Mutating a nanobody against a DUF192 domain-containing protein

The surface covered by this nanobody, on a DUF192 domain-containing protein from Undibacterium, consisted of a short stretch of helix, a strand and the loops around it. It mixed aromatic and sulfur-containing side chains with charged groups and exposed backbone. All structures and effects described here came from computation, and none was measured in an experiment.

Target sequence: MPNHLFTKLLVLSCSAIYAHIAIATEPSLKRQQFQIGTNIIDAELALTAEERQRGLMFRESLGENQGMMFQFAHADHYCMWMKNTLIPLSIAFIDEQGKIINIEEMKAHSEETTCAKNKARYALEMNTGWYQQRQIEPGQHIHGLPLDSNKQ

Starting nanobody: DVQLVESGGGSVQAGGSLRLSCAASGRTSGIIGSAWFRQAPGKEREFVVAIRWSDGSTSYADSVKGRFTISVDNAKDTVYLQMNSLKPEDTAVYYCAAPRMIGRWSRLYQYWGLGTQVTVSS

Co-folded model of the target and the binder:
Amino acid sequence: MPNHLFTKLLVLSCSAIYAHIAIATEPSLKRQQFQIGTNIIDAELALTAEERQRGLMFRESLGENQGMMFQFAHADHYCMWMKNTLIPLSIAFIDEQGKIINIEEMKAHSEETTCAKNKARYALEMNTGWYQQRQIEPGQHIHGLPLDSNKQ
Amino acid sequence: DVQLVESGGGSVQAGGSLRLSCAASGRTSGIIGSAWFRQAPGKEREFVVAIRWSDGSTSYADSVKGRFTISVDNAKDTVYLQMNSLKPEDTAVYYCAAPRMIGRWSRLYQYWGLGTQVTVSS
């Protein structure tokens, strides 16, 4: 086997090495800041079908105020699940006007679905408990929308 | 890559019963629930009933509560709609619909069958 030294490092530090390798091999996503009340969010944008399908799969961590903003091509009743998703997440489904429809907690690896309760144009995934800890509730608005992307 | 095929439609006198089936085929992994919709001539498609496969929870339109019953056979990837006490206003094309998860997400009703005709004579 070539690179036995590299293999030893992978065996000794599987979580950190995988996270680093995944970041190095993943396409770089655009990022944008968003705001809910006084809370600042730094989110990657999932703008294409492929980016939305991948989501936060295989990520081993997020920074405290980091997340992912999904933009769907049309407003509709979307469902999400946590297949291949290694960390627990909180999700807010967001309508075309930037209003939060519903907020849900999702367990890592779960194949139970979590759905928007009304037509959503966006979904914002954050670390588990992020919305609850900041007392963010349905009906509040997220600032930084609409996004300036036409990509599918 | 998912096909939904309805069957069991037909003509029946008011007060009669019919049983519809919706068979899913193809890549059926990731189907998490099913629903029935119906469309009468000149009207918009309307919701009838839904079932979540994971826990069996159901939601019925008010117009069919107590008369219609949805059930699922997970082993056959088939959903049934038992329609009792049929009325002329139940006359419609009945459509089966289902989501299928692709990666992290799905539309709630991404796949639709071609429909089956139900006609209820007075």

Numbering runs sequentially along each chain and follows no antibody scheme. At the start, the nanobody's CDR3 made nearly all the contacts, lying along target residues Asp76 to Trp81 and reaching Arg52 and Gln53 in the helix. Each mutant was compared with the template, meaning the best design up to that point.

1. R52S, in CDR2, was expected to reduce affinity. The nanobody's Arg52 had only grazed target Thr113, yet with serine there the complex could not be modelled reliably. So faint a contact hardly explained the loss, though the long side chain may have helped support the neighboring loops.

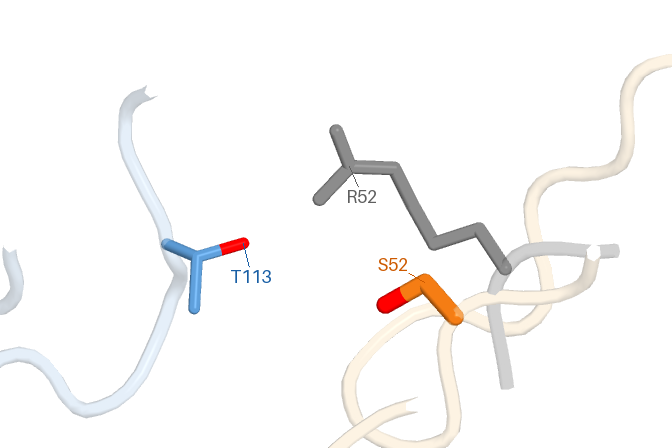
R52S near target Thr113, with the old side chain in gray, the new one in orange and the target in blue. Only one of the repeated predictions is pictured each time, with dashes for its possible hydrogen bonds; a bond that most other predictions lack is treated as absent in the text.

2. I102S, in CDR3, left predicted affinity about where it was. Ile102 had rested against target Gln53, whereas serine hydrogen-bonded to that residue through its backbone. A hydrophobic side chain seemed dispensable beside this polar neighbor, but the exchange brought no advantage and was not kept.

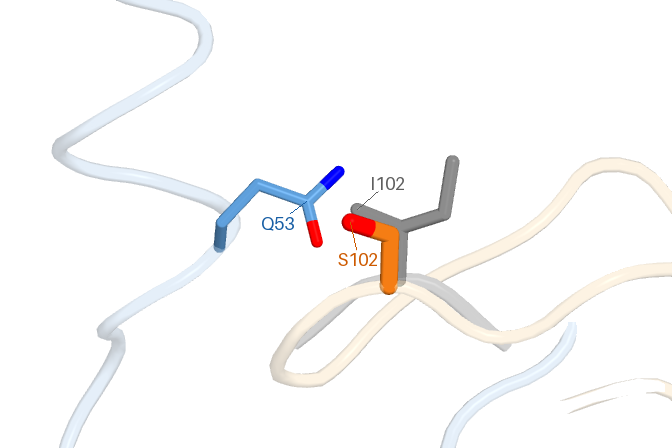
I102S beside target Gln53.

3. I32V, in CDR1, was expected to enhance affinity, and this mutant became the template. Isoleucine had touched target Thr113, while valine touched Trp81 as well. Valine keeps the branched, nonpolar shape with one carbon fewer, which may have let CDR1 settle against the tryptophan ring.

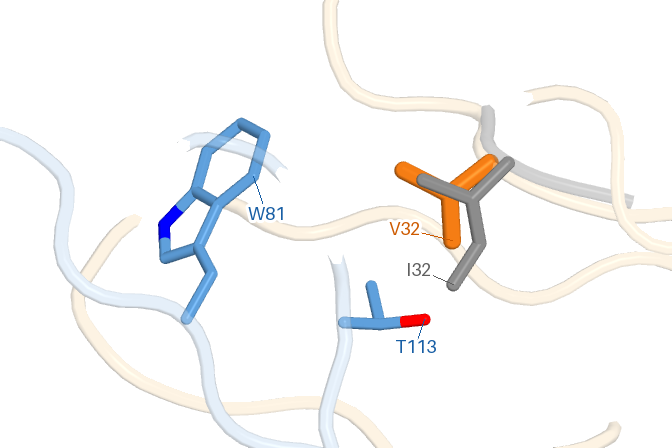
I32V with target Trp81 and Thr113.

4. With G33T, also in CDR1, affinity was expected to fall. Gly33 had made no consistent contact with the target, and threonine merely brushed Thr113. The contacts offered no clear cause, although a branched residue might have disturbed the local backbone in this template. Glycine stayed.

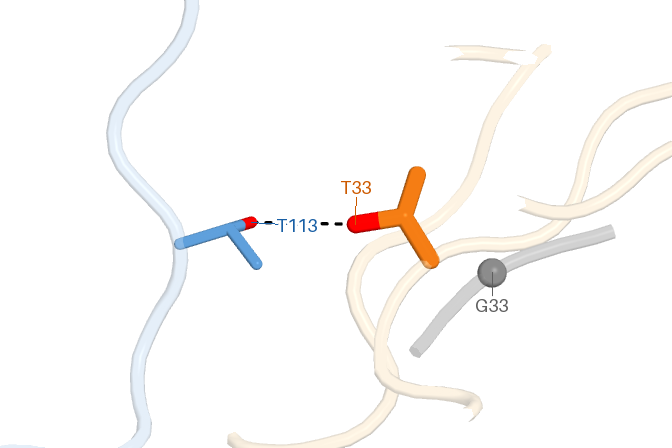
G33T near target Thr113.

5. W105E, in CDR3, was expected to reduce affinity sharply. Trp105 had lain against target Arg52, Gln53, Phe72, Tyr78 and Met80, and the glutamate mutant had no dependable binding pose. A carboxylate is costly to strip of water, so it probably suited this largely aromatic, nonpolar patch poorly, even with an arginine nearby.

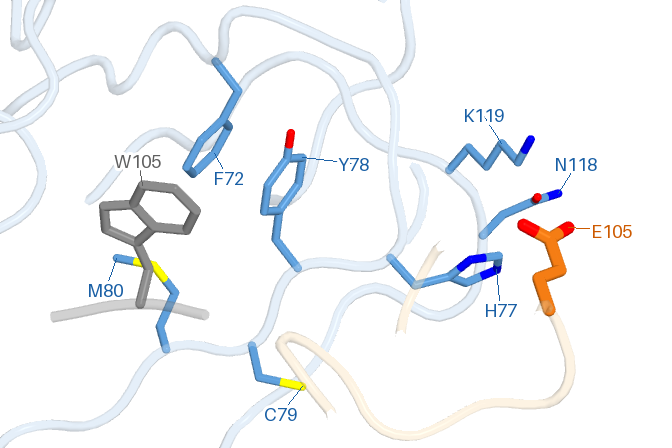
W105E laid onto the earlier design's pose, with target Phe72, His77, Tyr78, Cys79, Met80, Asn118 and Lys119.

6. W105L, at the same position, was expected to enhance affinity and was carried forward. Leucine kept the tryptophan's contacts with target Arg52, Gln53, Phe72, Tyr78 and Met80, and its backbone gained a hydrogen bond to Gln53. The patch apparently needed a hydrophobic group, but not one as bulky as an indole.

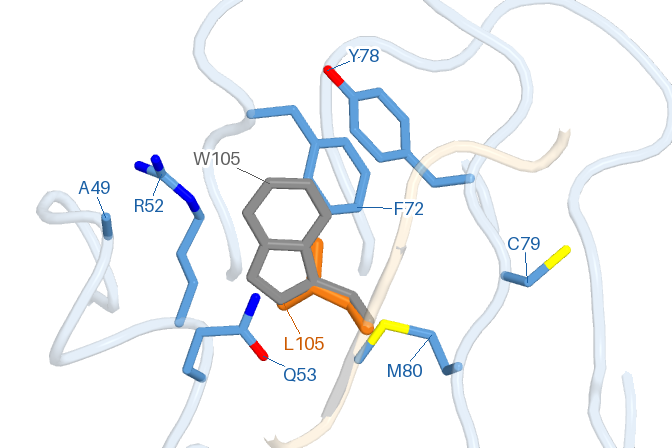
W105L among target Ala49, Arg52, Gln53, Phe72, Tyr78, Cys79 and Met80.

7. For R107P, in CDR3, the expected result was a large drop in affinity. Arg107 had leaned on target Asp76 and Tyr78 and formed a salt bridge with the aspartate. Proline retained only Tyr78, and the nanobody's Val32 also lost touch with target Trp81. In this template, the missing charge pair, proline's restricted backbone or both may have been responsible.

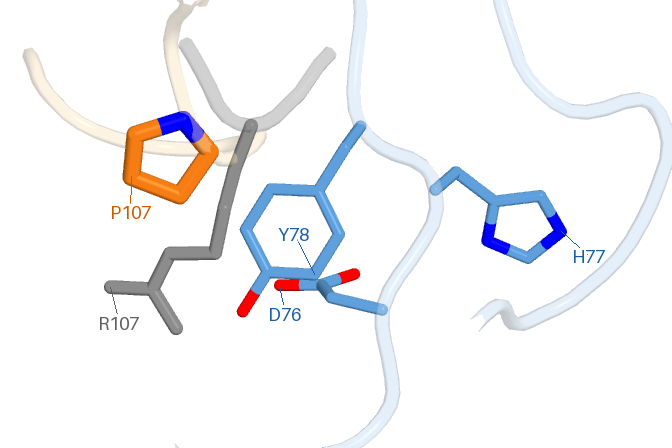
R107P with target Asp76, His77 and Tyr78.

8. Q110A, further along CDR3, was also expected to reduce affinity greatly. Gln110 had no lasting contact with the target, yet the alanine mutant could not be placed with confidence. The interface did not explain this. One possibility was that glutamine helped hold CDR3 in shape.

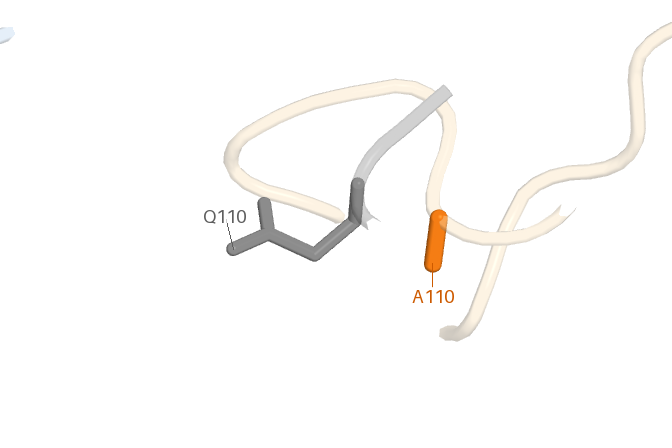
Q110A, with no target residue close enough to be drawn.

9. G103L, L105P, S106D and R107L, made together in CDR3, were expected to weaken affinity severely. In the template, Gly103 had hydrogen-bonded through its backbone to target Gln53 and Trp81, and Leu105 had covered the hydrophobic patch. Ser106 had paired with the backbone of target Cys79, and Arg107 with the charge of Asp76. The mutant gave no trustworthy pose. Crowding at 103, a kink at 105 or an acid near Asp76 were all plausible causes, but none could be singled out.

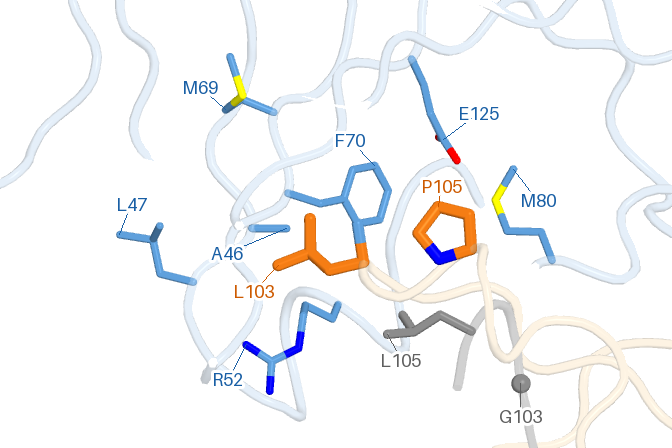
L105P and G103L with target Ala46, Leu47, Arg52, Met69, Phe70, Met80 and Glu125.

10. The combination of V32P, G103F, L105M and L108I was expected to reduce affinity by a wide margin. It altered the residues facing target Trp81, the occupant of the hydrophobic patch, and Leu108, which had paired with the backbone of target His77 and touched His77 and Cys79. No reliable complex emerged. Like the previous mutant, this one replaced Gly103 with something bulky, which made crowding a suspect without proving it.

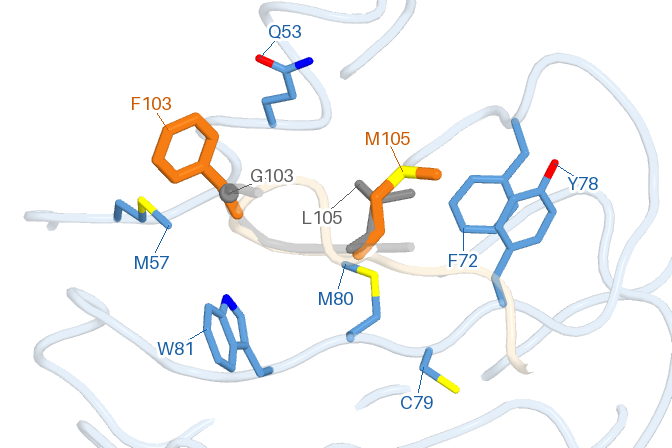
L105M and G103F with target Gln53, Met57, Phe72, Tyr78, Cys79, Met80 and Trp81.

11. A steep loss of affinity was expected from R104L, in CDR3. Arg104 had made backbone hydrogen bonds with target Gln53 and Trp81 and had lain against Gln53, Met57 and Met80. Its side chain also hydrogen-bonded to the Trp81 backbone and formed a salt bridge with Glu125. Leucine has neither the reach nor the charged, hydrogen-bonding tip for those last roles, which probably explained why the pose became uncertain.

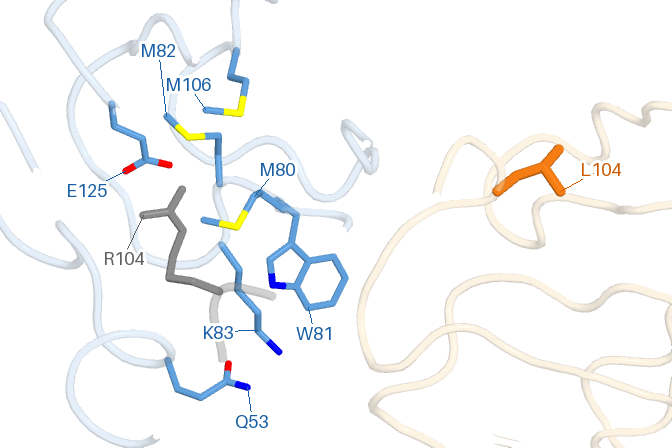
R104L laid onto the earlier design's pose, with target Gln53, Met80, Trp81, Met82, Lys83, Met106 and Glu125.

12. S106T, a conservative change in CDR3, was expected to reduce affinity. Both serine and threonine formed a backbone-to-backbone hydrogen bond with target Cys79, so the contacts did not account for the difference. The extra methyl group may have been awkward where the two chains ran close together. Serine was retained.

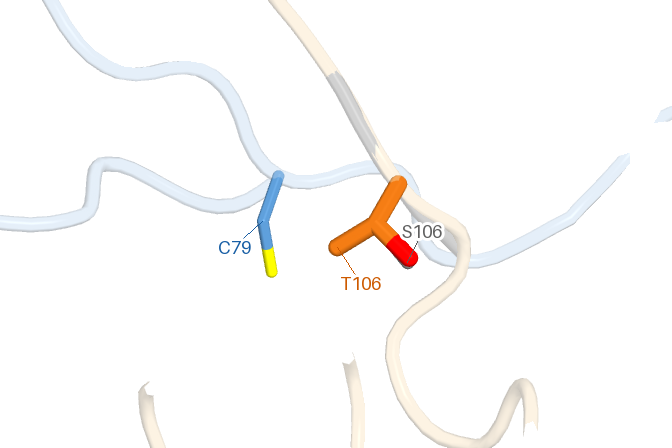
S106T beside target Cys79.

13. Together, G33T, P99L, L105F and R107P were expected to enhance affinity, and all four passed into the new template. Thr33 made no steady contact, but Leu99 in CDR3 reached target Cys79, which proline had not. Phe105 kept target Phe72 and Met80 and exchanged Arg52, Gln53 and Tyr78 for Phe70, Ile91, Phe93 and Ala123, suggesting a deeper seat among nonpolar strand residues. Pro107 touched Tyr78 without the Asp76 salt bridge. Nanobody residues 103 to 105 each gave up a backbone hydrogen bond to Gln53, although Arg104 kept its pairing with the Gln53 backbone, and Arg104 left Met80. No single mutation could be credited. G33T and R107P had each been unfavorable alone, so either their costs were outweighed or they depended on the surrounding sequence.

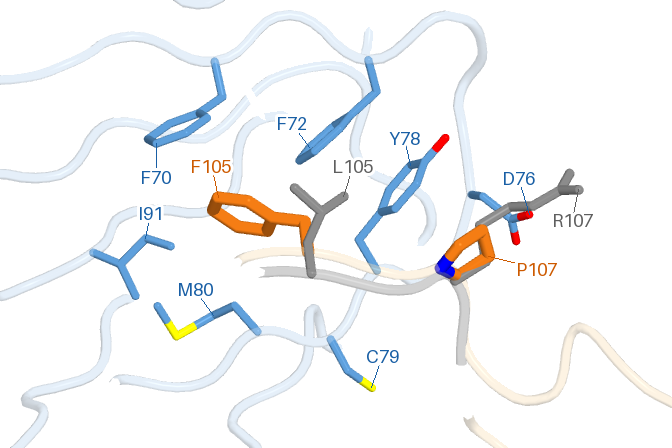
L105F and R107P with target Phe70, Phe72, Asp76, Tyr78, Cys79, Met80 and Ile91.

14. F105M was expected to make little difference to affinity, so phenylalanine stayed. Methionine gave up target Phe70, Ile91, Phe93 and Ala123 and sat much as leucine had, against Arg52, Phe72, Tyr78 and Met80. The backbone hydrogen bonds from nanobody residues 103 to 105 to Gln53 returned, as did the contact of Arg104 with Met80. Deeper burial and better hydrogen bonding seemed to be roughly equal alternatives, so the phenyl ring's new contacts need not have driven the previous gain.

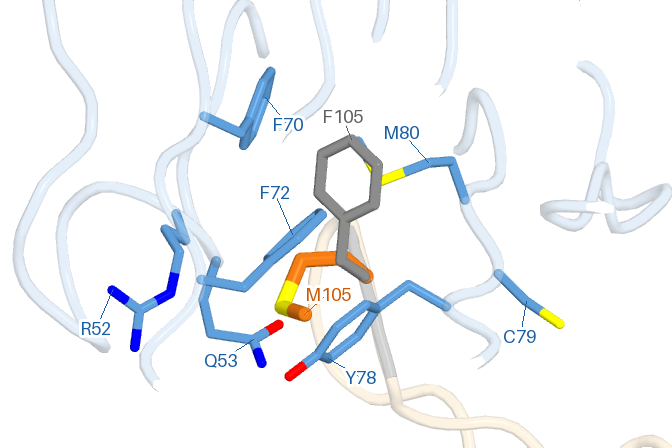
F105M with target Arg52, Gln53, Phe70, Phe72, Tyr78, Cys79 and Met80.

15. R52K, G103A, S106N and L108M, as a set, were expected to reduce affinity. The nanobody's Lys52 formed a salt bridge with target Glu112, which arginine had only skimmed. Ala103, Asn106 and Met108 preserved the backbone bonds to target Trp81, Cys79 and His77, and Met108 also reached Cys115. However, Val32 moved from Trp81 to Thr113, and Arg104 lost Met57 and its backbone pairing with Gln53 while picking up Phe70 and Met80. Those shifts may have outweighed the gains, though the responsible mutation could not be identified.

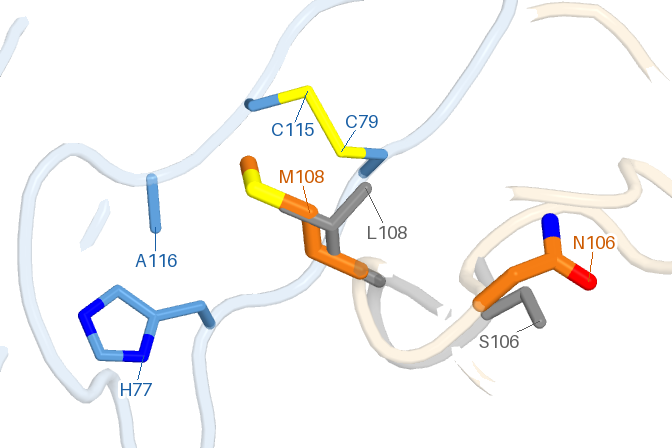
L108M and S106N with target His77, Cys79, Cys115 and Ala116.

16. V32Y, in CDR1, was expected to lower affinity. Valine had touched only target Trp81 in this template. Tyrosine kept that contact, added Thr113 and hydrogen-bonded to the backbone of Glu111. The richer contacts did not explain the loss, but the trend from valine to the larger isoleucine and tyrosine suggested that a compact side chain fitted best.

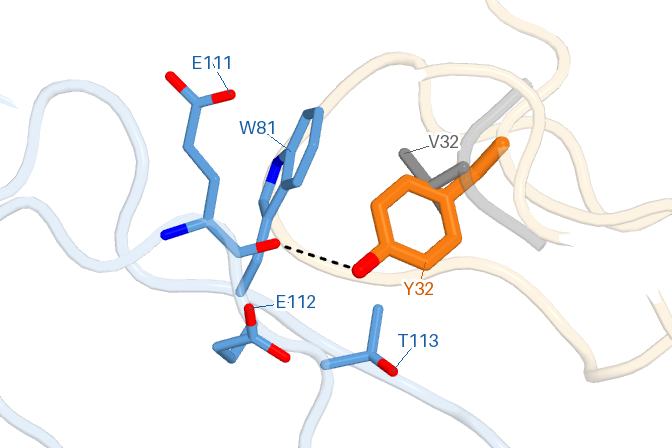
V32Y with target Trp81, Glu111, Glu112 and Thr113.

The best design overall was mutant 13, which differed from the start by I32V, G33T, P99L, W105F and R107P. Its predicted affinity was far better than that of the starting nanobody, although the modelled interface was only moderately confident.

Final nanobody: DVQLVESGGGSVQAGGSLRLSCAASGRTSGIVTSAWFRQAPGKEREFVVAIRWSDGSTSYADSVKGRFTISVDNAKDTVYLQMNSLKPEDTAVYYCAALRMIGRFSPLYQYWGLGTQVTVSS

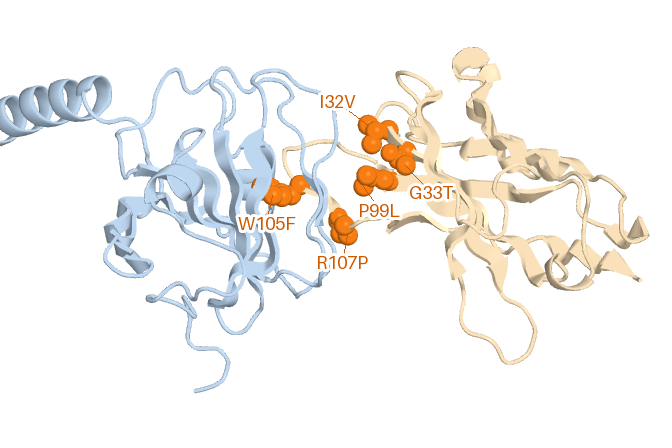
The final complex, with the target in pale blue, the nanobody in pale orange and the side chains that differ from the start as orange spheres.

Against this target, the predictions favored a CDR3 whose backbone hydrogen-bonded to target His77, Cys79 and Trp81, anchored by two side chains. One was arginine at nanobody position 104, reaching target Glu125 and the Trp81 backbone. The other was a hydrophobic residue at 105, facing target Phe72 and Met80. Leucine did better there than tryptophan, and phenylalanine and methionine were about equal in the final background.

Around those anchors, the favored nanobody had a small valine at 32 against target Trp81, glycine at 103 and serine at 106. Its nonpolar Leu99, Met101 and Leu108 covered the target from His77 to Trp81. Position 102 tolerated serine, while Thr33 and Pro107 were favorable only as part of a combination.

The predictions argued against an acid at 105, leucine in place of Arg104, tyrosine at 32, threonine at 106 and, less certainly, bulk at 103. They also disfavored shortening the nanobody's Arg52 or Gln110 to serine and alanine respectively, even though those residues had little or no contact with the target.